Interviewer: The target is a PqqD family protein from Thermoprotei: MTEEILSKKPVRKGTPVGRSDEGYIISLDEDHAYTLNPAAFYIWLLCSGELTVNEIIDKVADATGIKREDLEEPVNFIIKELIRVKLIE

The starting antibody Fv, numbered sequentially along each chain, is: VH: EVQLVQSGAEVKKPGASVKVSCKASGYLSTIYFIHWVRQAPGQGLEWIGYILQAENLTTYRRKFQGRVTMTADTSTSTVYMELSSLRSEDTAVYYCARESIFNFALAYWGQGTLVTVSS VL: DVQVTQSPSSLSASVGDRVTITCRSSQSLLSKNGKNYLSWYLHKPGKAPQLLIYEASNRASGVPDRFSGSGSGTDFTLTISSLQPEDFATYYCQQDYDDYDTFGQGTKVEIK

Folding the sequences together gives this model.
């Protein structure tokens, strides 16, 4: 994870359309829908455009009690996957 | 910490409506699913439905479809549940509850609101 | 609708007793990701319900380890290994497998 990524303020895209046994269903458009597990959904919700990725990691650490050092790689992975499928930009 | 604070007790006549509020505090509490659950005297817990505040996405138990409406005011972090065409069987304590951030279990609960329906 | 049924409806027990409550679901609560979406709650009159167990076997934060959950698919069990005075309450199982949550009818644990 680079300092450039940590300073970005991601903005979530898509609309929640329901819930299943596998997670929360987000529709990006009529051809694209994704199921996010609760952790990924929480991070997606934090992507308001008002928080940097650095601040998102802090929020996850506060919510979970997990040390920030142990969250950097998992949160970065989730952020990159959300960017790849265009659920955040 | 997450806190859910509900409006006070209500006494209503049959056929009226009631609107119970649930104000959430703590970070991100306004964007999570808020569920409503009631307990009538001598009865068990009964799930009514949920609302996702940020999108006004609602799901209601079939039994309540057509009588319940859930709405949200994200500027005040407050969710409302309105139950119409009240009957004596609707006398209950109504709870709002929020899901945990890591699973679907209801980890946070409001203090409850007693709604009494009597003629 | 997925329905859950508890047994027994009530029981009498003494402090120190081992208490077992069962919950049976009308369909499997085991998801494709290997999780059982079944929770247990404690409820006392005048108090909000308290989450005890989530995903069948995980204790919620602050719940004493005398409480344990087990089971998979359609059959689930809550066990209290040594009942304490504060444990006299009504216990509920709840399925959160799909978009419609359902509570069991409850099990009242009373002092003998």
């Amino acid at each position: 994870m680079t300092e450039e990524i940590l300073s970005k303020k991601p903005v979530r895209k898509g609309t929640p359309v329901g819930r299943s046994d596998e997670g929360y269903i987000i529709s990006l458009d009529e051809d694209h829908a994704y199921t996010l597990n609760p952790a990924a959904f929480y991070i997606w919700l934090l992507c308001s455009g008002e928080l940097t990725v650095n601040e998102i990691i802090d929020k996850v650490a506060d919510a979970t009690g997990i040390k920030r050092e142990d969250l950097e790689e998992p949160v970065n992975f989730i952020i990159k996957e959300l960017i790849r499928v265009k659920l955040i930009e | 910490e997450v806190q859910l604070v509900q409006s006070g007790a209500e006494v209503k006549k049959p056929g009226a409506s009631v609107k119970v509020s649930c104000k959430a505090s703590g970070y991100l509490s306004t964007i999570y699913f808020i569920h409503w659950v009631r307990q009538a005297p001598g009865q068990g817990l009964e799930w009514i439905g949920y609302i996702l505040q940020a999108e006004n996405l609602t799901t209601y138990r079939r039994k309540f479809q057509g009588r319940v409406t859930m709405t949200a005011d994200t500027s005040t972090s407050t969710v409302y549940m309105e139950l119409s065409s009240l009957r004596s069987e609707d006398t209950a304590v109504y709870y709002c509850a929020r899901e945990s951030i890591f699973n679907f279990a209801l980890a946070y609960w409001g203090q409850g609101t007693l709604v009494t329906v009597s003629s | 609708d997925v329905q859950v049924t508890q047994s027994p409806s009530s029981l009498s027990a003494s402090v120190g007793d081992r208490v077992t409550i069962t919950c049976r679901s009308s369909q499997s609560l085991l998801s494709k990701n290997g999780k059982n979406y079944l929770s247990w709650y404690l409820h006392k009159p005048g108090k909000a319900p308290q989450l005890l167990i989530y995903e069948a076997s995980n204790r919620a934060s602050g719940v004493p380890d005398r409480f344990s959950g087990s089971g998979s698919g359609t059959d689930f069990t809550l066990t209290i290994s040594s009942l304490q005075p504060e444990d006299f309450a009504t216990y509920y199982c709840q399925q959160d497998y799909d978009d419609y949550d359902t509570f069991g009818q409850g099990t009242k644990v009373e002092i003998k």

Designer: Every structure and every mutation's effect here is inferred from computation, not measured.

Interviewer: The first trial is heavy F104S, in CDR-H3, where the phenylalanine rests against target R19, G23 and Y24. Would it hurt how this binder sticks?

Designer: Yes, it's predicted to hurt badly. The variant has no reliable modelled position on the target. Serine probably leaves empty the space that the broad ring fills. The starting design remains the reference, the best so far, on which each trial builds.

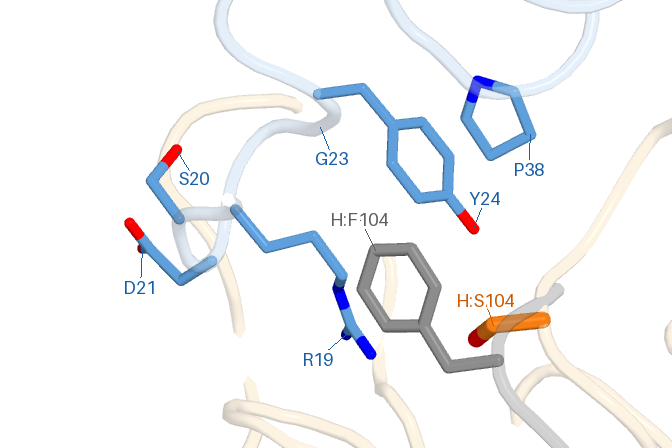
Heavy F104S, with the old side chain gray, the new one orange, and target residues including R19, G23 and Y24 blue. Dashes in these pictures mark polar contacts in a single prediction; the text follows the consensus of the predictions, so the two can differ.

Interviewer: Heavy H35, in CDR-H1, only grazes target R19. Up, down or flat: how does H35W affect binding?

Designer: Down, in the prediction. The complex is too uncertain to show new contacts, though the larger tryptophan may crowd its neighbours. Histidine stays.

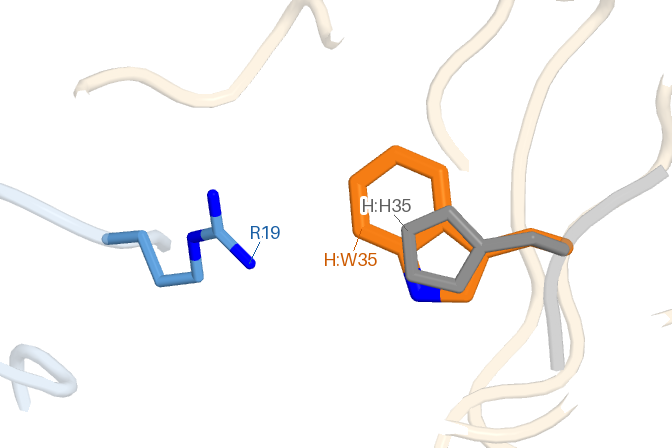
Heavy H35W beside target R19.

Interviewer: Heavy I31, in the same loop, leans on target L45. Does I31L lose affinity?

Designer: No, predicted affinity is about preserved. Leucine brushes target L45 and L46, so a similar hydrophobic side chain seems tolerated even with looser contact. The reference keeps isoleucine.

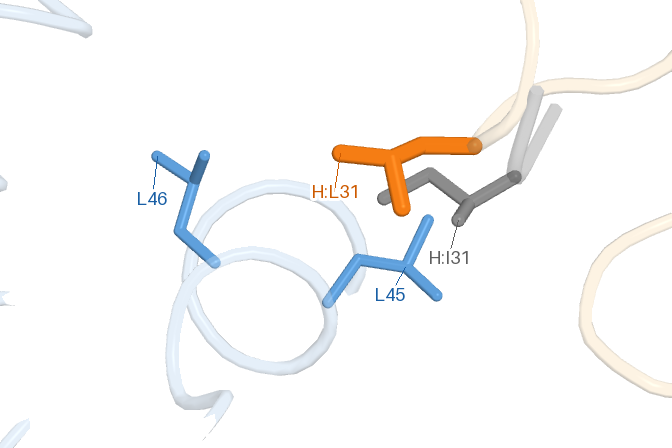
Heavy I31L with target L45 and L46.

Interviewer: Heavy F104N replaces the ring lying against target R19, G23 and Y24. Would it bind more weakly than the reference, or more strongly?

Designer: More weakly, by the prediction, and no dependable arrangement emerges. A short polar amide presumably cannot cover the surface that the ring does. Phenylalanine stays.

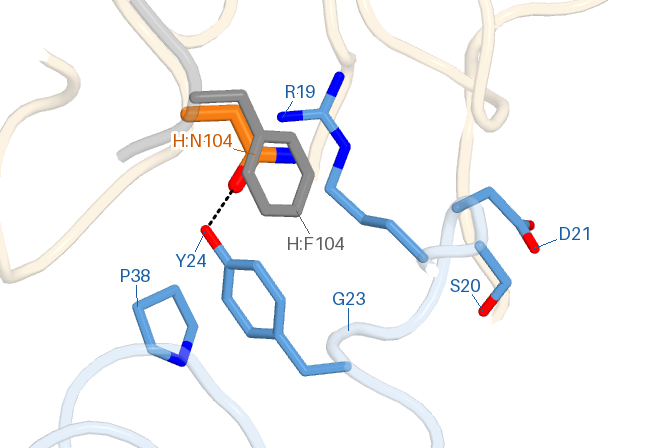
Heavy F104N among target R19, G23, Y24 and P38.

Interviewer: Heavy L57, in CDR-H2, contacts V17 on a target strand. How's binding affected by L57I?

Designer: Negatively, as modelled, so leucine stays. Isoleucine's contacts can't be placed with confidence. It is just as large but branches nearer the backbone, which suggests that shape matters here.

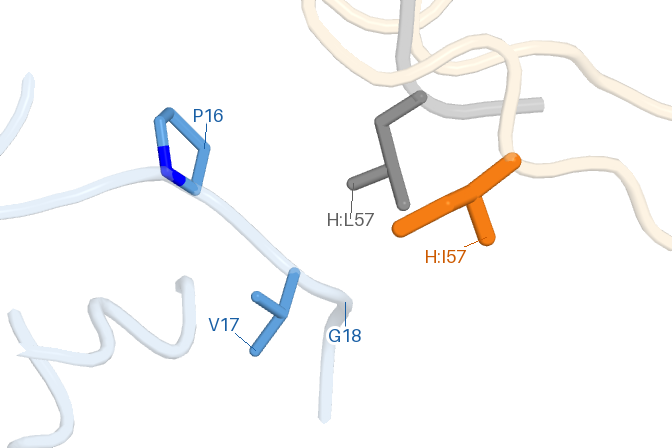
Heavy L57I with target P16, V17 and G18.

Interviewer: Light D96, in CDR-L3, makes only glancing contact with target R19. Would D96S hurt binding?

Designer: No, it's predicted to help, actually, and D96S enters the reference. Serine also just grazes R19. Elsewhere, heavy I31 gains contact with target L46, while heavy Y32 loses target L45. These shifts don't clearly explain the gain. Perhaps a small neutral group is easier to accommodate than a charge without a close partner.

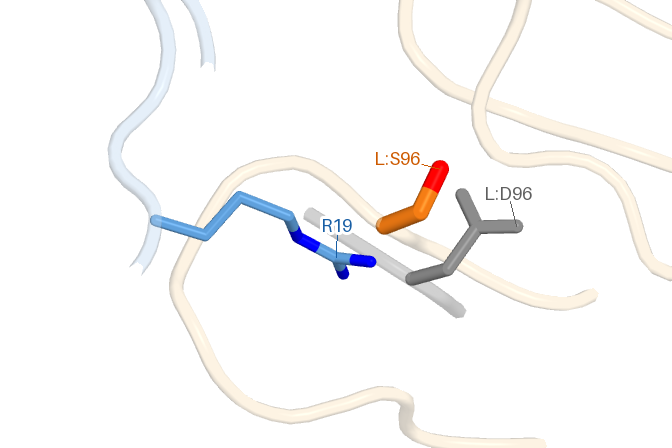
Light D96S beside target R19.

Interviewer: Light D101, also in CDR-L3, forms a salt bridge with target R19. Does D101W send binding up, down or leave it flat?

Designer: The prediction is down. Tryptophan scarcely reaches R19. Heavy F102 picks up target P38, but heavy I101 comes away from target T64. The lost charge pair, the added bulk or both could be responsible. Aspartate stays.

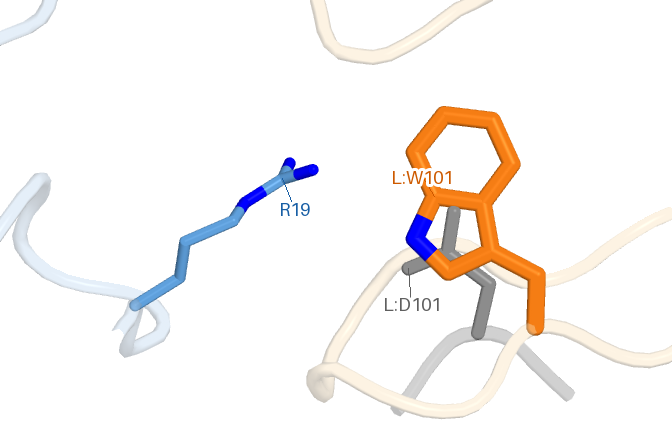
Light D101W with target R19.

Interviewer: Heavy S100, in CDR-H3, lightly touches target Y42. Does S100W lose affinity?

Designer: Yes, a loss is predicted. For all its size, tryptophan only skims target Y42, A63 and T64. It likely burdens the loop with bulk without finding a snug fit, and the reference keeps serine.

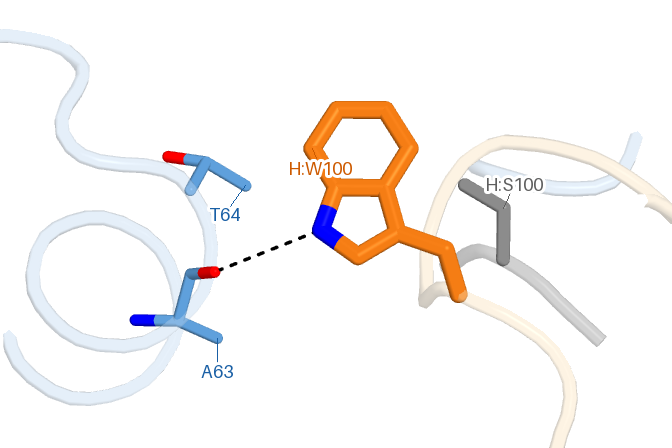
Heavy S100W near target A63 and T64.

Interviewer: In the current reference, heavy F104 sits against target R19, G23, Y24 and P38. Would F104Y bind more weakly or more strongly?

Designer: More weakly, as computed. Tyrosine keeps R19 and Y24 and hydrogen bonds to the target backbone at S20 and G23. However, its packing against G23 and P38 goes, and heavy I101 loses target T64. In this setting, the new bonds seem to come at the cost of close fit. Phenylalanine stays.

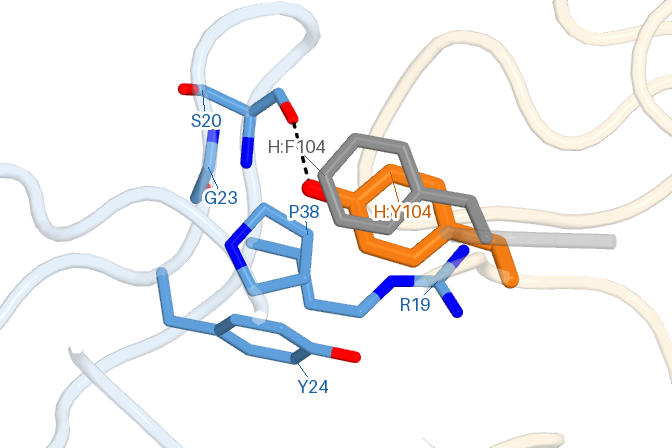
Heavy F104Y with target R19, S20, G23, Y24 and P38.

Interviewer: The next trial combines heavy N56G/I101F with light D98T. Heavy N56, in CDR-H2, has no lasting target contact. Heavy I101, in CDR-H3, touches target Y42 and T64, and light D98, in CDR-L3, hydrogen bonds through its backbone to target R19. How's binding affected?

Designer: Positively, in the prediction, and all three join the reference. Heavy F101 nestles among the target's helical residues A39, Y42, V60 and T64, with a backbone-to-backbone hydrogen bond to A39. Heavy G56 still makes no steady contact, and light T98 keeps the bond to R19. Heavy Y27 shifts from target K59 to D62 and A63. The ring may fill a largely hydrophobic patch better, but no mutation here is tested alone, so none can take the credit.

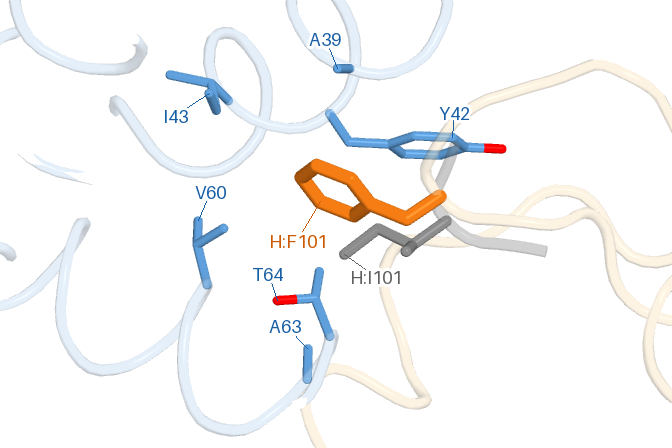
Heavy I101F among target A39, Y42, V60 and T64.

Interviewer: On this new reference, heavy F104 still contacts target R19, G23, Y24 and P38. Would F104Y hurt binding here?

Designer: No, here it's predicted to help, and it is carried forward. Tyrosine again bonds to the backbone of target S20 and G23, but now keeps all of phenylalanine's packing partners. The preceding mutations may let the loop position the hydroxyl without dislodging the ring. The same substitution can fare differently as its surroundings change.

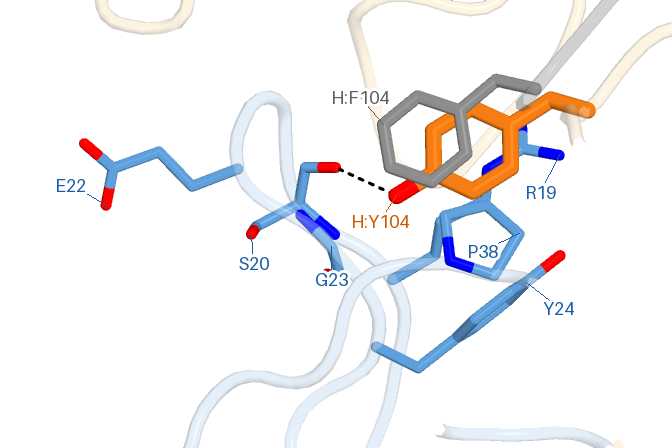
Heavy F104Y with target R19, S20, G23, Y24 and P38.

Interviewer: Heavy Y104Q replaces that tyrosine, with its ring contacts and its bonds to the target backbone. Up, down or flat?

Designer: Predicted binding goes down. Glutamine retains only the packing against target Y24, and heavy F102 loses target A39. As with serine and asparagine, a polar group appears to be no substitute for the ring. Tyrosine stays.

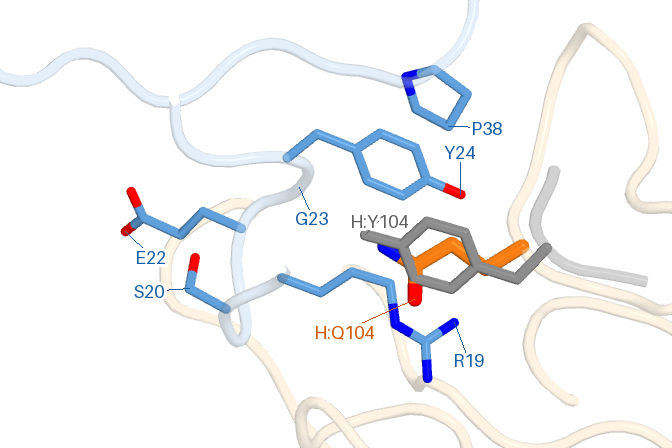
Heavy Y104Q among target R19, S20, G23, Y24 and P38.

Interviewer: Heavy Y50, in CDR-H2, just brushes target G18 and R19. Does Y50N lose affinity?

Designer: No, affinity is expected to hold about level. Asparagine makes no stable target contact, heavy Y104 loses its packing against target G23, and light D99 loses a hydrogen bond to the backbone of target R19. The contacts don't explain why those losses cost so little. The reference keeps Y50.

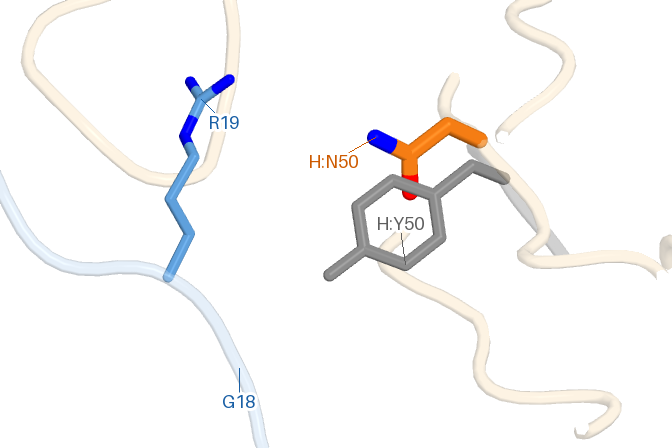
Heavy Y50N near target G18 and R19.

Interviewer: Light Y37, in CDR-L1, lies against target D21 and hydrogen bonds to its backbone. Would Y37L bind more weakly than the reference, or more strongly?

Designer: More strongly, the prediction says, so it becomes the reference. Leucine gives up the hydrogen bond but stays against D21. Nearby, the backbone of light K32 now bonds to D21, and light N33 settles against target E22 and bonds to its backbone. The smaller side chain plausibly lets the rest of the loop sit closer to this acidic turn.

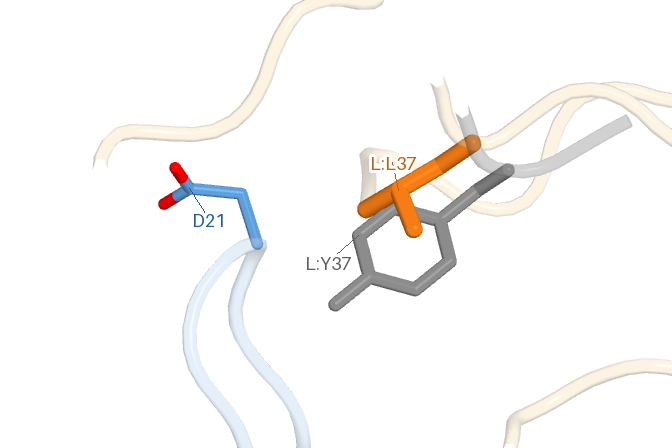
Light Y37L beside target D21.

Interviewer: Heavy E99, in CDR-H3, has a salt bridge with target R19 and hydrogen bonds to target Y24 and Y42. How's binding affected by E99N?

Designer: It isn't, really, as modelled. Asparagine loses the salt bridge but still bonds to both tyrosines. The charge seems dispensable here, perhaps because light D101 also pairs with R19. Glutamate stays in the reference.

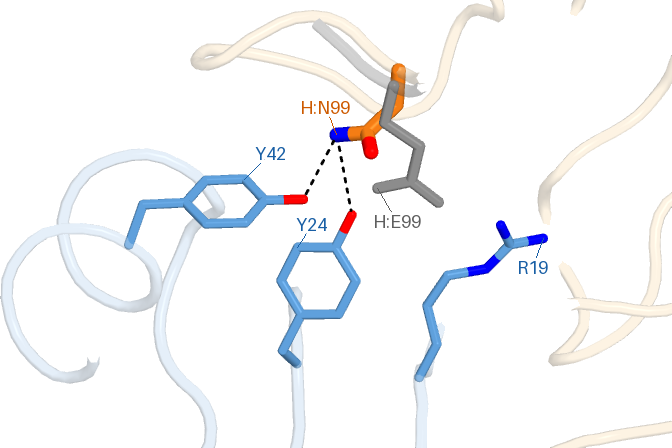
Heavy E99N with target R19, Y24 and Y42.

Interviewer: Light N33, in CDR-L1, touches target E22 and bonds to its backbone. Would N33R hurt binding?

Designer: No, no real effect is predicted. Arginine makes the same contacts and forms no salt bridge with E22, which may be why the opposite charge brings no benefit. Asparagine stays.

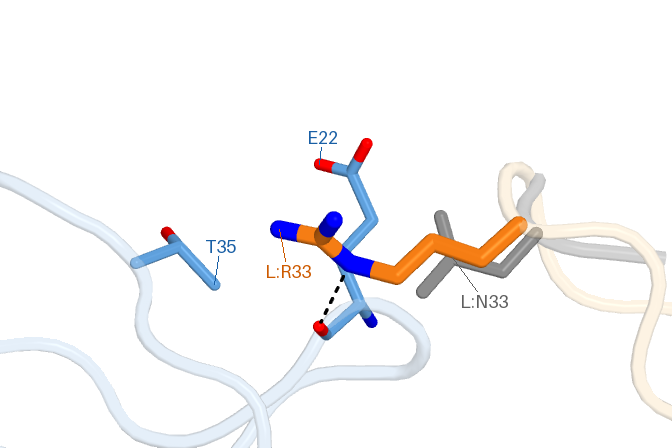
Light N33R near target E22 and T35.

Interviewer: Heavy L57 now rests on both P16 and V17 of the target. Up, down or flat for L57K?

Designer: Down, by the prediction. Lysine keeps V17 but loses P16. Together with the isoleucine result, this suggests that the strand suits leucine's shape as well as its nonpolar character. Leucine stays.

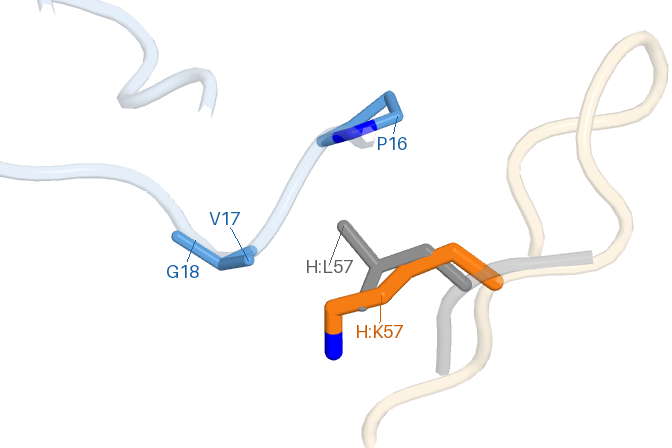
Heavy L57K with target P16, V17 and G18.

Interviewer: Which design comes out best overall?

Designer: The one carrying heavy N56G/I101F/F104Y and light Y37L/D96S/D98T. Its interface is modelled with confidence, and it is predicted to bind far better than the start. Its sequence is: VH: EVQLVQSGAEVKKPGASVKVSCKASGYLSTIYFIHWVRQAPGQGLEWIGYILQAEGLTTYRRKFQGRVTMTADTSTSTVYMELSSLRSEDTAVYYCARESFFNYALAYWGQGTLVTVSS VL: DVQVTQSPSSLSASVGDRVTITCRSSQSLLSKNGKNLLSWYLHKPGKAPQLLIYEASNRASGVPDRFSGSGSGTDFTLTISSLQPEDFATYYCQQSYTDYDTFGQGTKVEIK

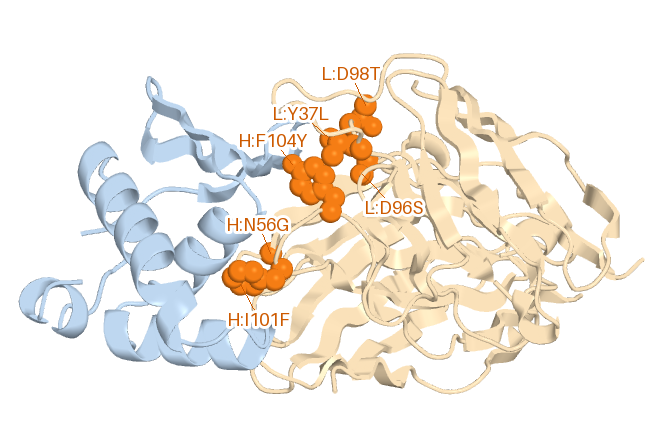
The whole final complex, with the target pale blue, the binder pale orange, and side chains that differ from the start as orange spheres.

Interviewer: What does this target want from a binder?

Designer: The predictions favor an aromatic CDR-H3 spanning the target's strands and helices. Heavy 104 needs a ring against target R19, G23, Y24 and P38, with tyrosine preferred when it can bond to the backbone without sacrificing that packing. Heavy F101 and F102 cover the helical patch around target A39 and T64, though F101 is supported only as part of a combination. To the side, heavy 31 accepts isoleucine or leucine near target L45, while heavy 57 prefers leucine against target P16 and V17.

On the polar side, they favor aspartate at light 101 to pair with target R19, serine over aspartate at light 96, and leucine over tyrosine at light 37, where CDR-L1 meets target D21 and E22. Heavy 99 can bond to target Y24 and Y42 with or without a charge.

They disfavor nonaromatic polar residues at heavy 104, isoleucine or lysine at heavy 57, and tryptophan at heavy 35, heavy 100 or light 101. Added bulk, charge or hydrogen bonding is best judged by how well the whole loop still fits.